The surface that the binder covered was largely helical and nonpolar, formed by helices near the two ends of the target, an ArsR/SmtB family transcription factor. The binder, an 83-residue minibinder, faced it with its first two helices.

Target sequence: MEIASEIFRMLSDPTRIRIILALRMGELSVNHIADIVDKSPAAVSQHLAKMRLGKLVEARRHGTTMFYTLADEHATHLVTEAVFQAEHALDDAPRHHAIEHAAE

Starting binder: MSEEEFERYLEYAERLATLFRTVWSILEEEARKRPGITDEDLERAKEERFRMFLEYMMRKKYPDVEFTDEDFDRFIEKVKDLL

Co-folded model of the target and the binder:
């Protein structure tokens, strides 16, 4: 119960949702994420630190650069399903709008 | 369903509504650039898609519960201000 509430609290920030969407493509550095979400590297780093503590992401060091991946499958699925439904509303899917009509 | 069962499930529905609103705010910005899109069109679409999202997520989390259309009508009525 409380763990589920904390996940939703973490997901209430639009920038964190954008970070999750960016990380669906795979492992990214802070600078790469910052470019994708159009935020400063410092701001993104603060989000990632909180998301790491909340176990939404994992960090890996390679040389002097930190890389991040998604860690929580449940939180990822919540976000991707919400995006799927919202995007479909905006894409307009009139597949049942068949205009073909014979003189019946 | 009993009132106690409804209140338990409503808590999850409220969390889903808050998440959906956050996601919608991100995508709505781009949608308003489309010519001919009205606020009424967007609000109707938001509600319709939230219902689809809610039904999918509720059935996935509670697979042994047989939610009815009336149950989802009640959930939506209770959470529409969060949406």
């Amino acid at each position: 119960m409380e763990i589920a509430s904390e996940i939703f609290r973490m997901l209430s920030d639009p920038t964190r949702i954008r970070i999750i969407l960016a990380l669906r493509m795979g492992e990214l550095s802070v600078n790469h994420i910052a470019d994708i979400v159009d935020k400063s590297p410092a701001a993104v780093s603060q989000h990632l630190a909180k998301m790491r503590l909340g176990k939404l992401v994992e960090a890996r060091r390679h040389g002097t650069t930190m890389f991040y991946t998604l860690a929580d499958e449940h939180a990822t699925h919540l976000v991707t399903e919400a995006v799927f439904q919202a995007e479909h509303a905006l894409d307009d899917a009139p597949r049942h709008h068949a205009i073909e009509h014979a003189a019946e | 369903m009993s009132e106690e069962e409804f209140e338990r499930y409503l808590e999850y529905a409220e969390r889903l509504a808050t998440l959906f609103r956050t996601v919608w705010s991100i995508l709505e910005e781009e949608a308003r650039k489309r010519p001919g899109i009205t606020d009424e069109d967007l609000e109707r679409a938001k509600e319709e898609r939230f219902r689809m999202f809610l039904e999918y997520m509720m059935r996935k989390k509670y697979p042994d519960v047989e939610f009815t259309d009336e149950d989802f009508d009640r959930f939506i009525e209770k959470v529409k201000d969060l949406l």

Every structure and binding outcome here came from computation, with no experimental data behind it. All substitutions were made in the binder, and each mutant was compared with the parent sequence, the best design up to that point.

## Mutant 1

We begin with V to I at position 23, L to E at position 27 and M to Y at position 52. V23 had rested on target A82 and V83, L27 on A86 and E87, and M52 had grazed Q85. The prediction for binding was strongly unfavorable. No reliable complex emerged. Glutamate beside target E87 may have been repelled, or the larger side chains may not have fitted.

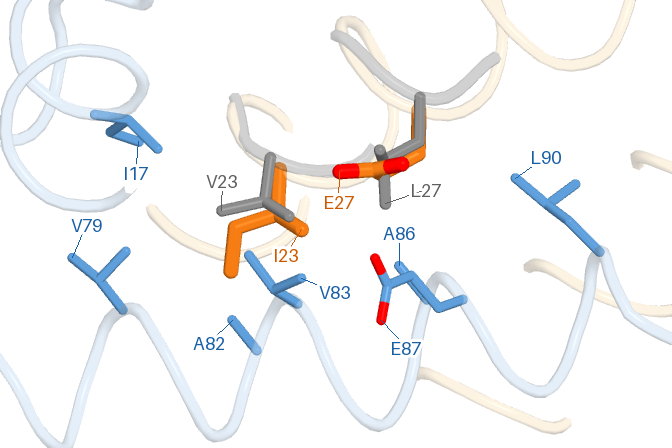
L27E and V23I laid onto the parent pose near target A82, V83, A86 and E87, with old side chains gray, new ones orange and target residues blue. Here and below, any dashes link polar atoms that lie close in one sampled model; some don't hold up in repeat predictions, and the text doesn't count them.

## Mutant 2

Next came T to V at position 22 and R to M at position 49. T22 had touched target S12 and P14, while R49 had hydrogen-bonded to Q85 and lain against H88 and A89. The pair was predicted to make the binder bind much worse. Its placement was uncertain, leaving no contacts to explain why.

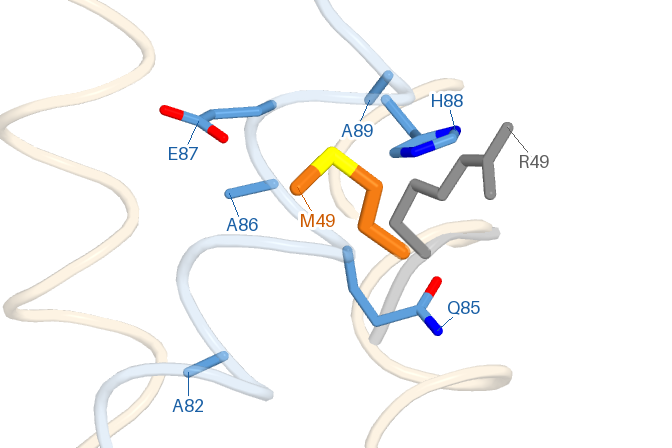
R49M laid onto the parent pose near target Q85, H88 and A89.

## Mutant 3

This mutant had T to E at position 18 and W to F at position 24. T18 had lacked a steady partner, while W24 had covered target A86, A89 and L90. As a result of the pair, predicted affinity increased, and this became the parent sequence. F24 kept A86 and L90, and E18 made no steady contact. Binder I37 reached target A93, while R34 lost its hydrogen bond to L90's backbone. The smaller ring perhaps suited this nonpolar patch, though neither substitution was tested alone.

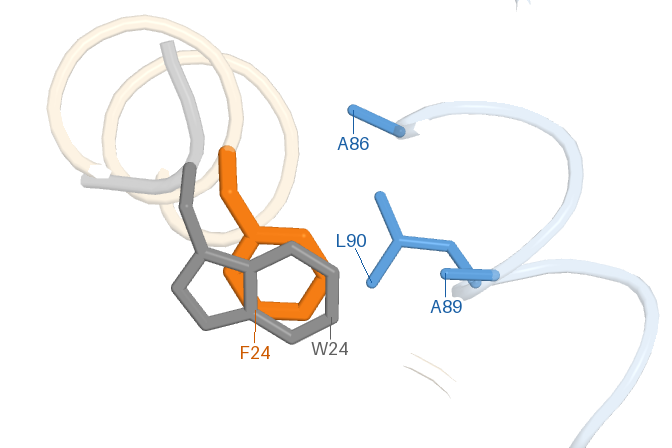
W24F beside target A86, A89 and L90.

## Mutant 4

Here we had F to W at position 53 and K to L at position 60. F53 had sat against target L78, E81, A82 and Q85, and K60 against H77. The modelled effect on binding was very unfavorable. W53 kept the same neighbors, L60 only brushed H77, and binder I37 left A93. Tryptophan's bulk or the loss of lysine's reach could have been responsible.

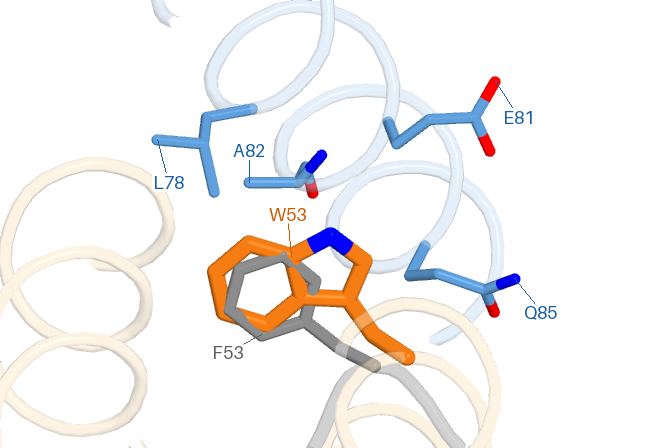
F53W beside target L78, E81, A82 and Q85.

## Mutant 5

The substitutions were I to K at position 26, R to K at position 49 and Y to W at position 62. I26 had contacted target P14, I17 and R18. R49 now also formed a salt bridge with target D92, and Y62 had no regular partner. The binder was expected to bind far worse. No dependable pose was found. Lysine at 26 plausibly put charge on a nonpolar patch, next to a positive arginine.

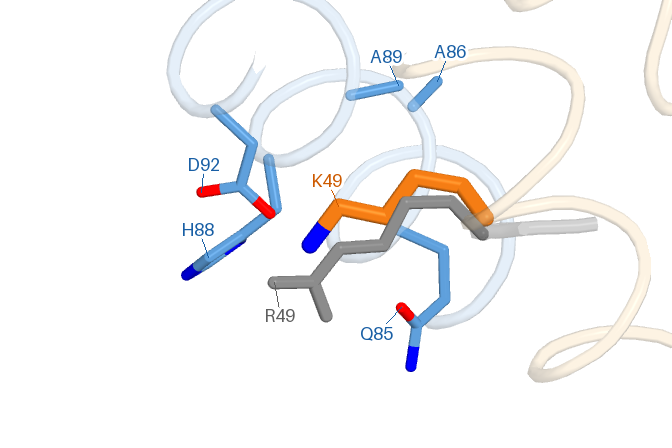
R49K laid onto the parent pose near target Q85, H88 and D92.

## Mutant 6

We then had R to V at position 15 and K to M at position 61. R15 had leaned on target F8, and K61 had no lasting contact. Predicted affinity dropped sharply. V15 merely skimmed A4, M61 met I3, and binder Y12, L16 and L19 all lost F8. Uncovering that aromatic ring probably cost more than the new contacts supplied.

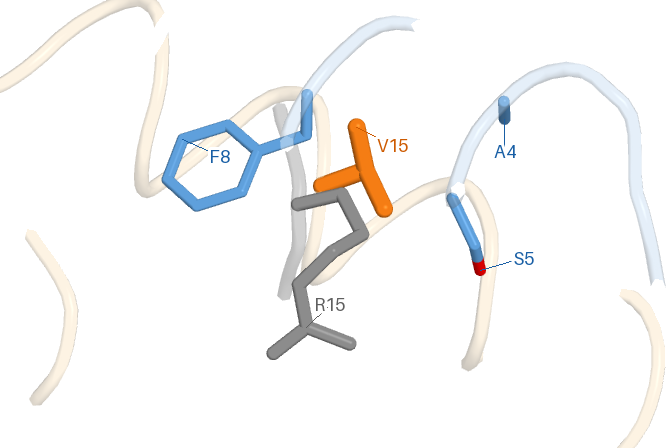
R15V near target A4, S5 and F8.

## Mutant 7

The same sites took R to E at position 15 and K to A at position 61, again replacing an arginine on target F8 and an unengaged lysine. The prediction was favorable, and this became the parent sequence. E15 kept F8 and hydrogen-bonded to target S5. A61 touched E2 and made a backbone-to-backbone hydrogen bond with M1, while binder Y12 gained E2 and I3, including a hydrogen bond to I3's backbone. Together, an acceptor at 15 and a small residue at 61 seemed to let the target's N-terminus settle against the binder.

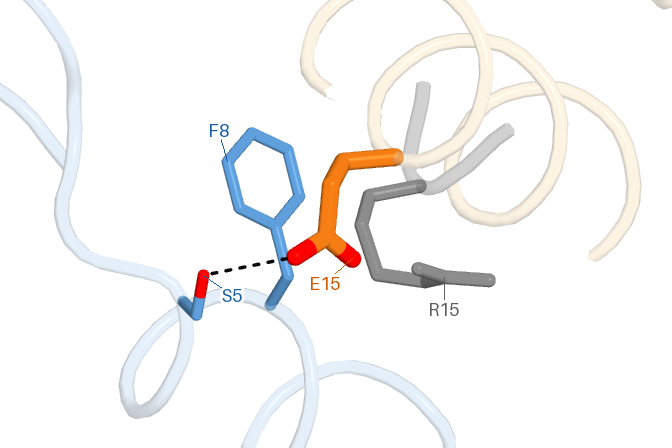
R15E beside target S5 and F8.

## Mutant 8

This one carried L to A at position 27 and M to A at position 52. L27 had spanned target A86, E87 and L90, whereas M52 had only grazed Q85. The pair made the binder bind much worse in the model. A27 retained just A86, and A52 still grazed Q85. The likely cost was the leucine, since alanine could not bridge successive turns of the target helix.

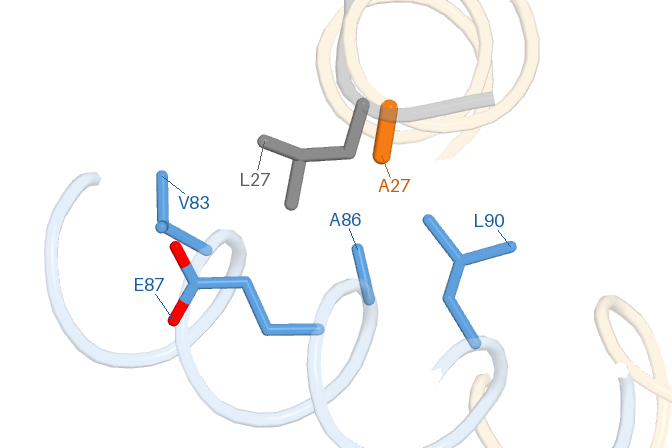
L27A near target V83, A86, E87 and L90.

## Mutant 9

Now came V to I at position 23, R to F at position 49 and A to L at position 61. V23 had nestled among target I17, A82 and V83, R49 had bonded to Q85 and D92, and A61 had held M1 and E2. Computed affinity fell steeply. The complex could not be placed with confidence. Both mutants with I23 had ended this way, hinting at a tight space, though each carried other substitutions.

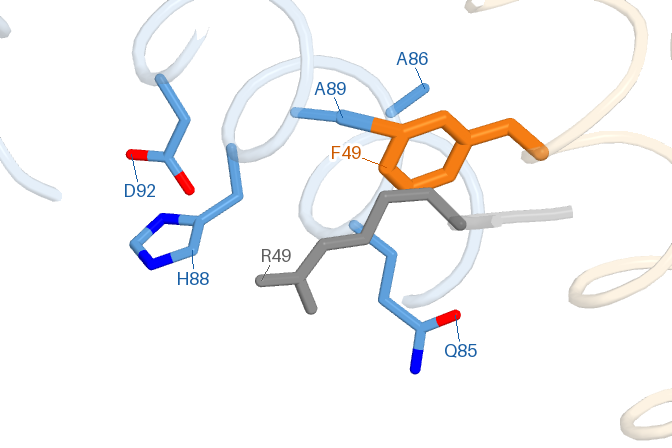
R49F near target Q85, H88, A89 and D92.

## Mutant 10

Here the substitutions were Y to S at position 12 and L to A at position 19. Y12 had engaged target E2, I3 and F8, and L19 had lain among F8, L11 and L78. The predicted effect was heavily unfavorable. S12 kept only F8, and A19 made just glancing contacts. Binder E15 lost its bond to S5, and I26 lost P14 and I17. Shrinking two large side chains probably loosened the first helix along its length.

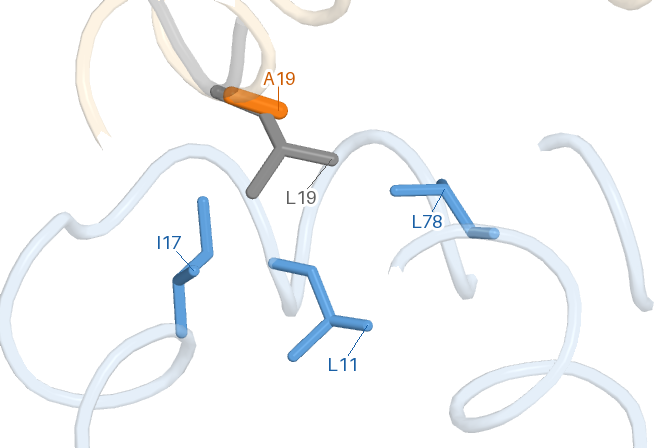
L19A near target L11, I17 and L78, with the old binder laid onto the new pose.

## Mutant 11

This mutant combined R to G at position 49, M to A at position 52 and M to G at position 57. R49 had bonded to target Q85 and D92, M52 had brushed Q85, and M57 had covered L78 and E81. The binder was predicted to bind better, and this became the parent sequence. The glycines hardly reached the target, but A52 settled on Q85, and binder L16, L19 and L27 gained L78, V79 and V83, respectively. A few other contacts lapsed. Glycine usually destabilizes helices, yet trimming the second helix perhaps let the first sit closer. R49's polar bonds were evidently dispensable in this combination.

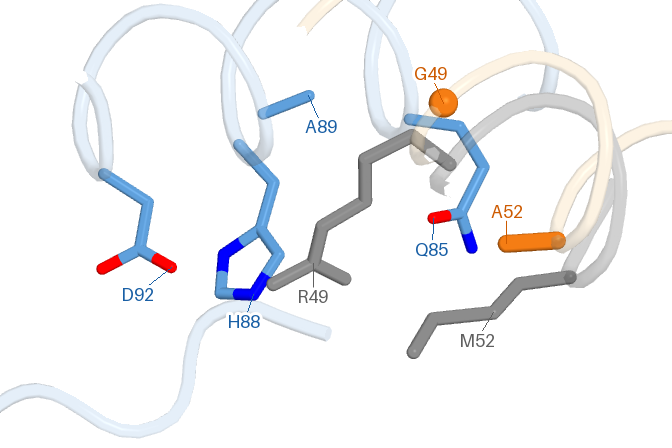
R49G and M52A near target Q85, H88, A89 and D92.

## Mutant 12

Next were E to F at position 15 and A to V at position 61. E15 had engaged target S5 and F8, and A61 had held M1 and E2. With these, predicted affinity decreased greatly. F15 touched A4, F8 and L78 but could not hydrogen-bond to S5. V61 had no steady partner, and binder Y12 lost E2 and I3. Added nonpolar bulk apparently could not replace the hydrogen bonds at the target's N-terminus.

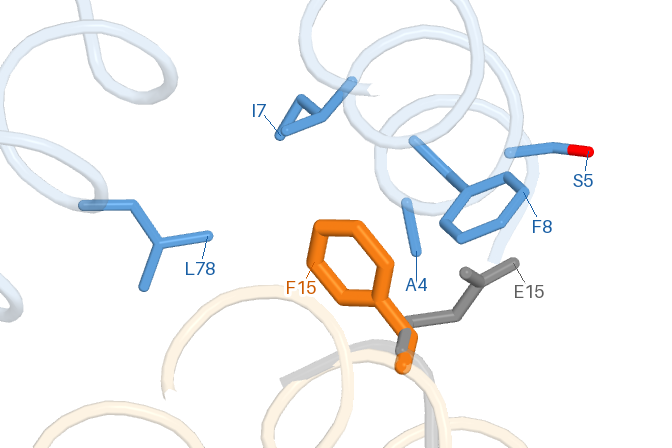
E15F near target A4, S5, F8 and L78.

## Mutant 13

We then had L to V at both positions 16 and 19. Both leucines had touched target F8 and L78, and L19 had also reached L11 and V79. The prediction for binding was unfavorable. V16 scarcely reached F8, and V19 kept F8 alone. Valine, though also hydrophobic, was probably too short to fill the space between the target's helices.

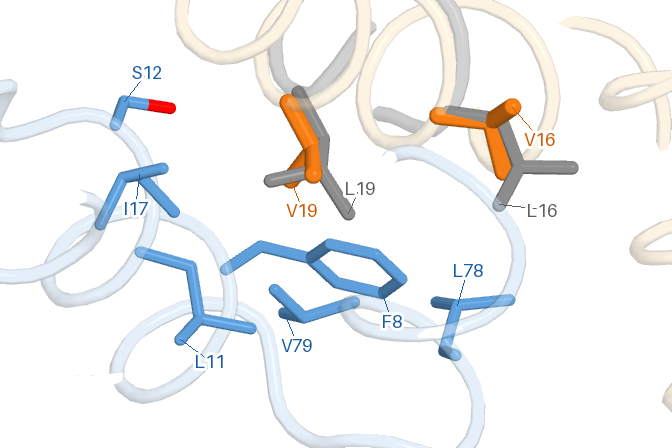
L19V and L16V near target F8, L11, L78 and V79.

## Mutant 14

This pair was A to Q at position 52 and F to H at position 53. A52 had touched target Q85, and F53 had covered L78, E81, A82 and Q85. The binder was expected to bind about the same, and the parent sequence stayed. Q52 kept Q85, while H53 kept L78 and A82, left Q85 and hydrogen-bonded to E81. The new bond may have offset the reduced packing.

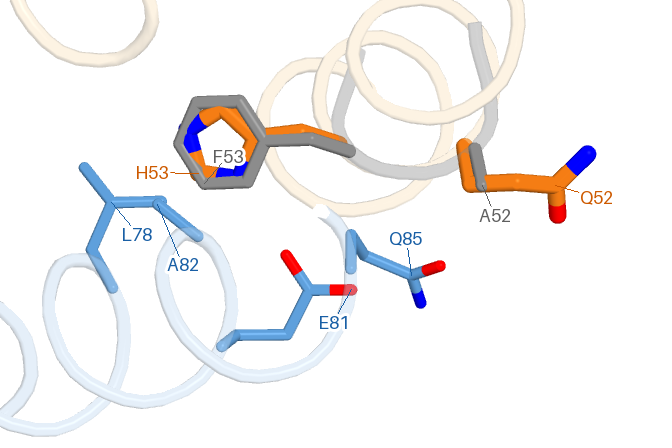
F53H and A52Q beside target L78, E81, A82 and Q85.

## Mutant 15

Here we had D to N at position 41 and F to Y at position 53. D41 had skimmed target A93, and F53 had occupied its patch from L78 to Q85. Predicted affinity held, and the parent sequence was kept. N41 rested on A93, and Y53 added a hydrogen bond to L78's backbone. Binder R34 and R44 formed salt bridges with target D91 and E100, while L19 lost L78. Exposed polar bonds compete with water, which may explain the lack of gain.

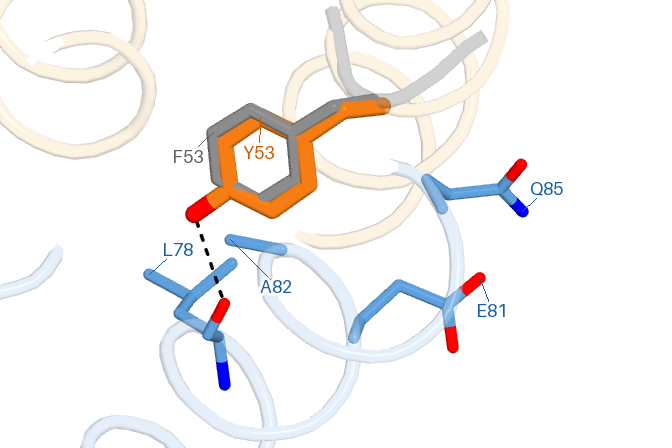
F53Y beside target L78, E81, A82 and Q85.

## Mutant 16

The substitutions were Y to K at position 12, T to V at position 22 and Y to F at position 62. Y12 had engaged target E2, I3 and F8, T22 had touched P14, and Y62 had hydrogen-bonded to E2. The computed effect was strongly unfavorable. V22 added target S12, but K12 kept only F8, F62 hardly met E2, and binder K60 and A61 lost their backbone bonds to M1. Removing both tyrosine hydroxyls likely helped release the target's N-terminus.

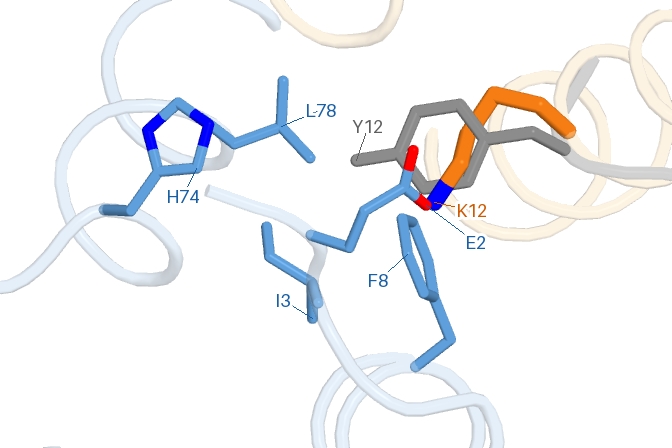
Y12K near target E2, I3 and F8.

## Mutant 17

This mutant had Y to H at position 12, A to I at position 45 and Y to L at position 56. Y12 had held target E2, I3 and F8, A45 had faced A89 and L90, and Y56 had covered L78 and E81. The binder was predicted to bind worse. I45 gained A93, but H12 kept only F8 and L56 only E81. Binder L19, F24 and L27 each lost a partner too. Like serine and lysine, histidine seemed unable to reproduce Y12's hold on the N-terminus.

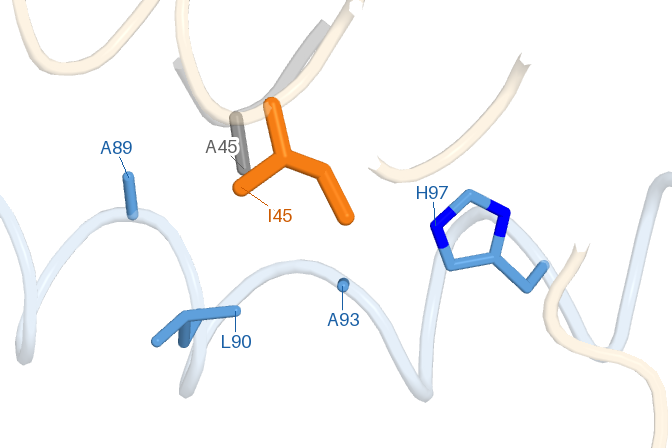
A45I near target A89, L90 and A93.

## The target's preferences

The best design was mutant 11, which included the substitutions of mutants 3 and 7. It had a confidently modelled interface and was predicted to bind far better than the start.

Final binder: MSEEEFERYLEYAEELAELFRTVFSILEEEARKRPGITDEDLERAKEEGFRAFLEYGMRKAYPDVEFTDEDFDRFIEKVKDLL

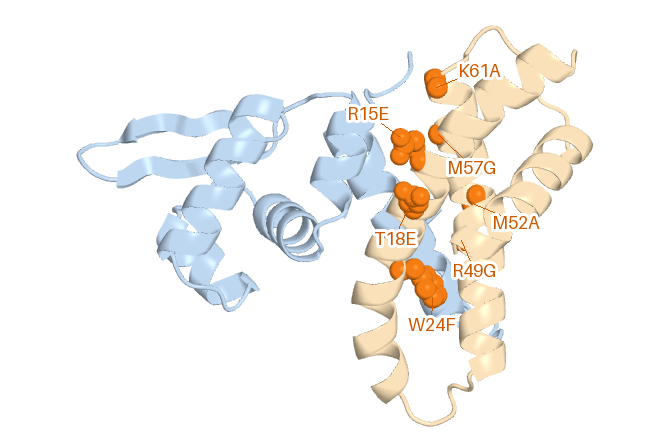
The final complex, target pale blue and binder pale orange, with side chains that differ from the start as orange spheres.

The predictions favored a continuous hydrophobic stripe on the binder's first helix. Leucines at 16 and 19 covered target F8 and L78, while F20, V23, F24, I26 and L27 covered the surface from P14 and I17 across to A82, V83, A86 and L90. At the target's N-terminus, they favored hydrogen-bonding side chains, binder Y12, E15 and Y62, with a small alanine at 61. On the second helix, they favored small residues at 49, 52 and 57 in combination, and accepted phenylalanine, histidine or tyrosine at 53.

Most substitutions were tested in groups, so individual roles remained inferences. With that caution, the predictions argued against shortening the leucines at 16, 19 or 27, putting charge at 26 or 27, replacing Y12, and enlarging the side chains at 23 or 61.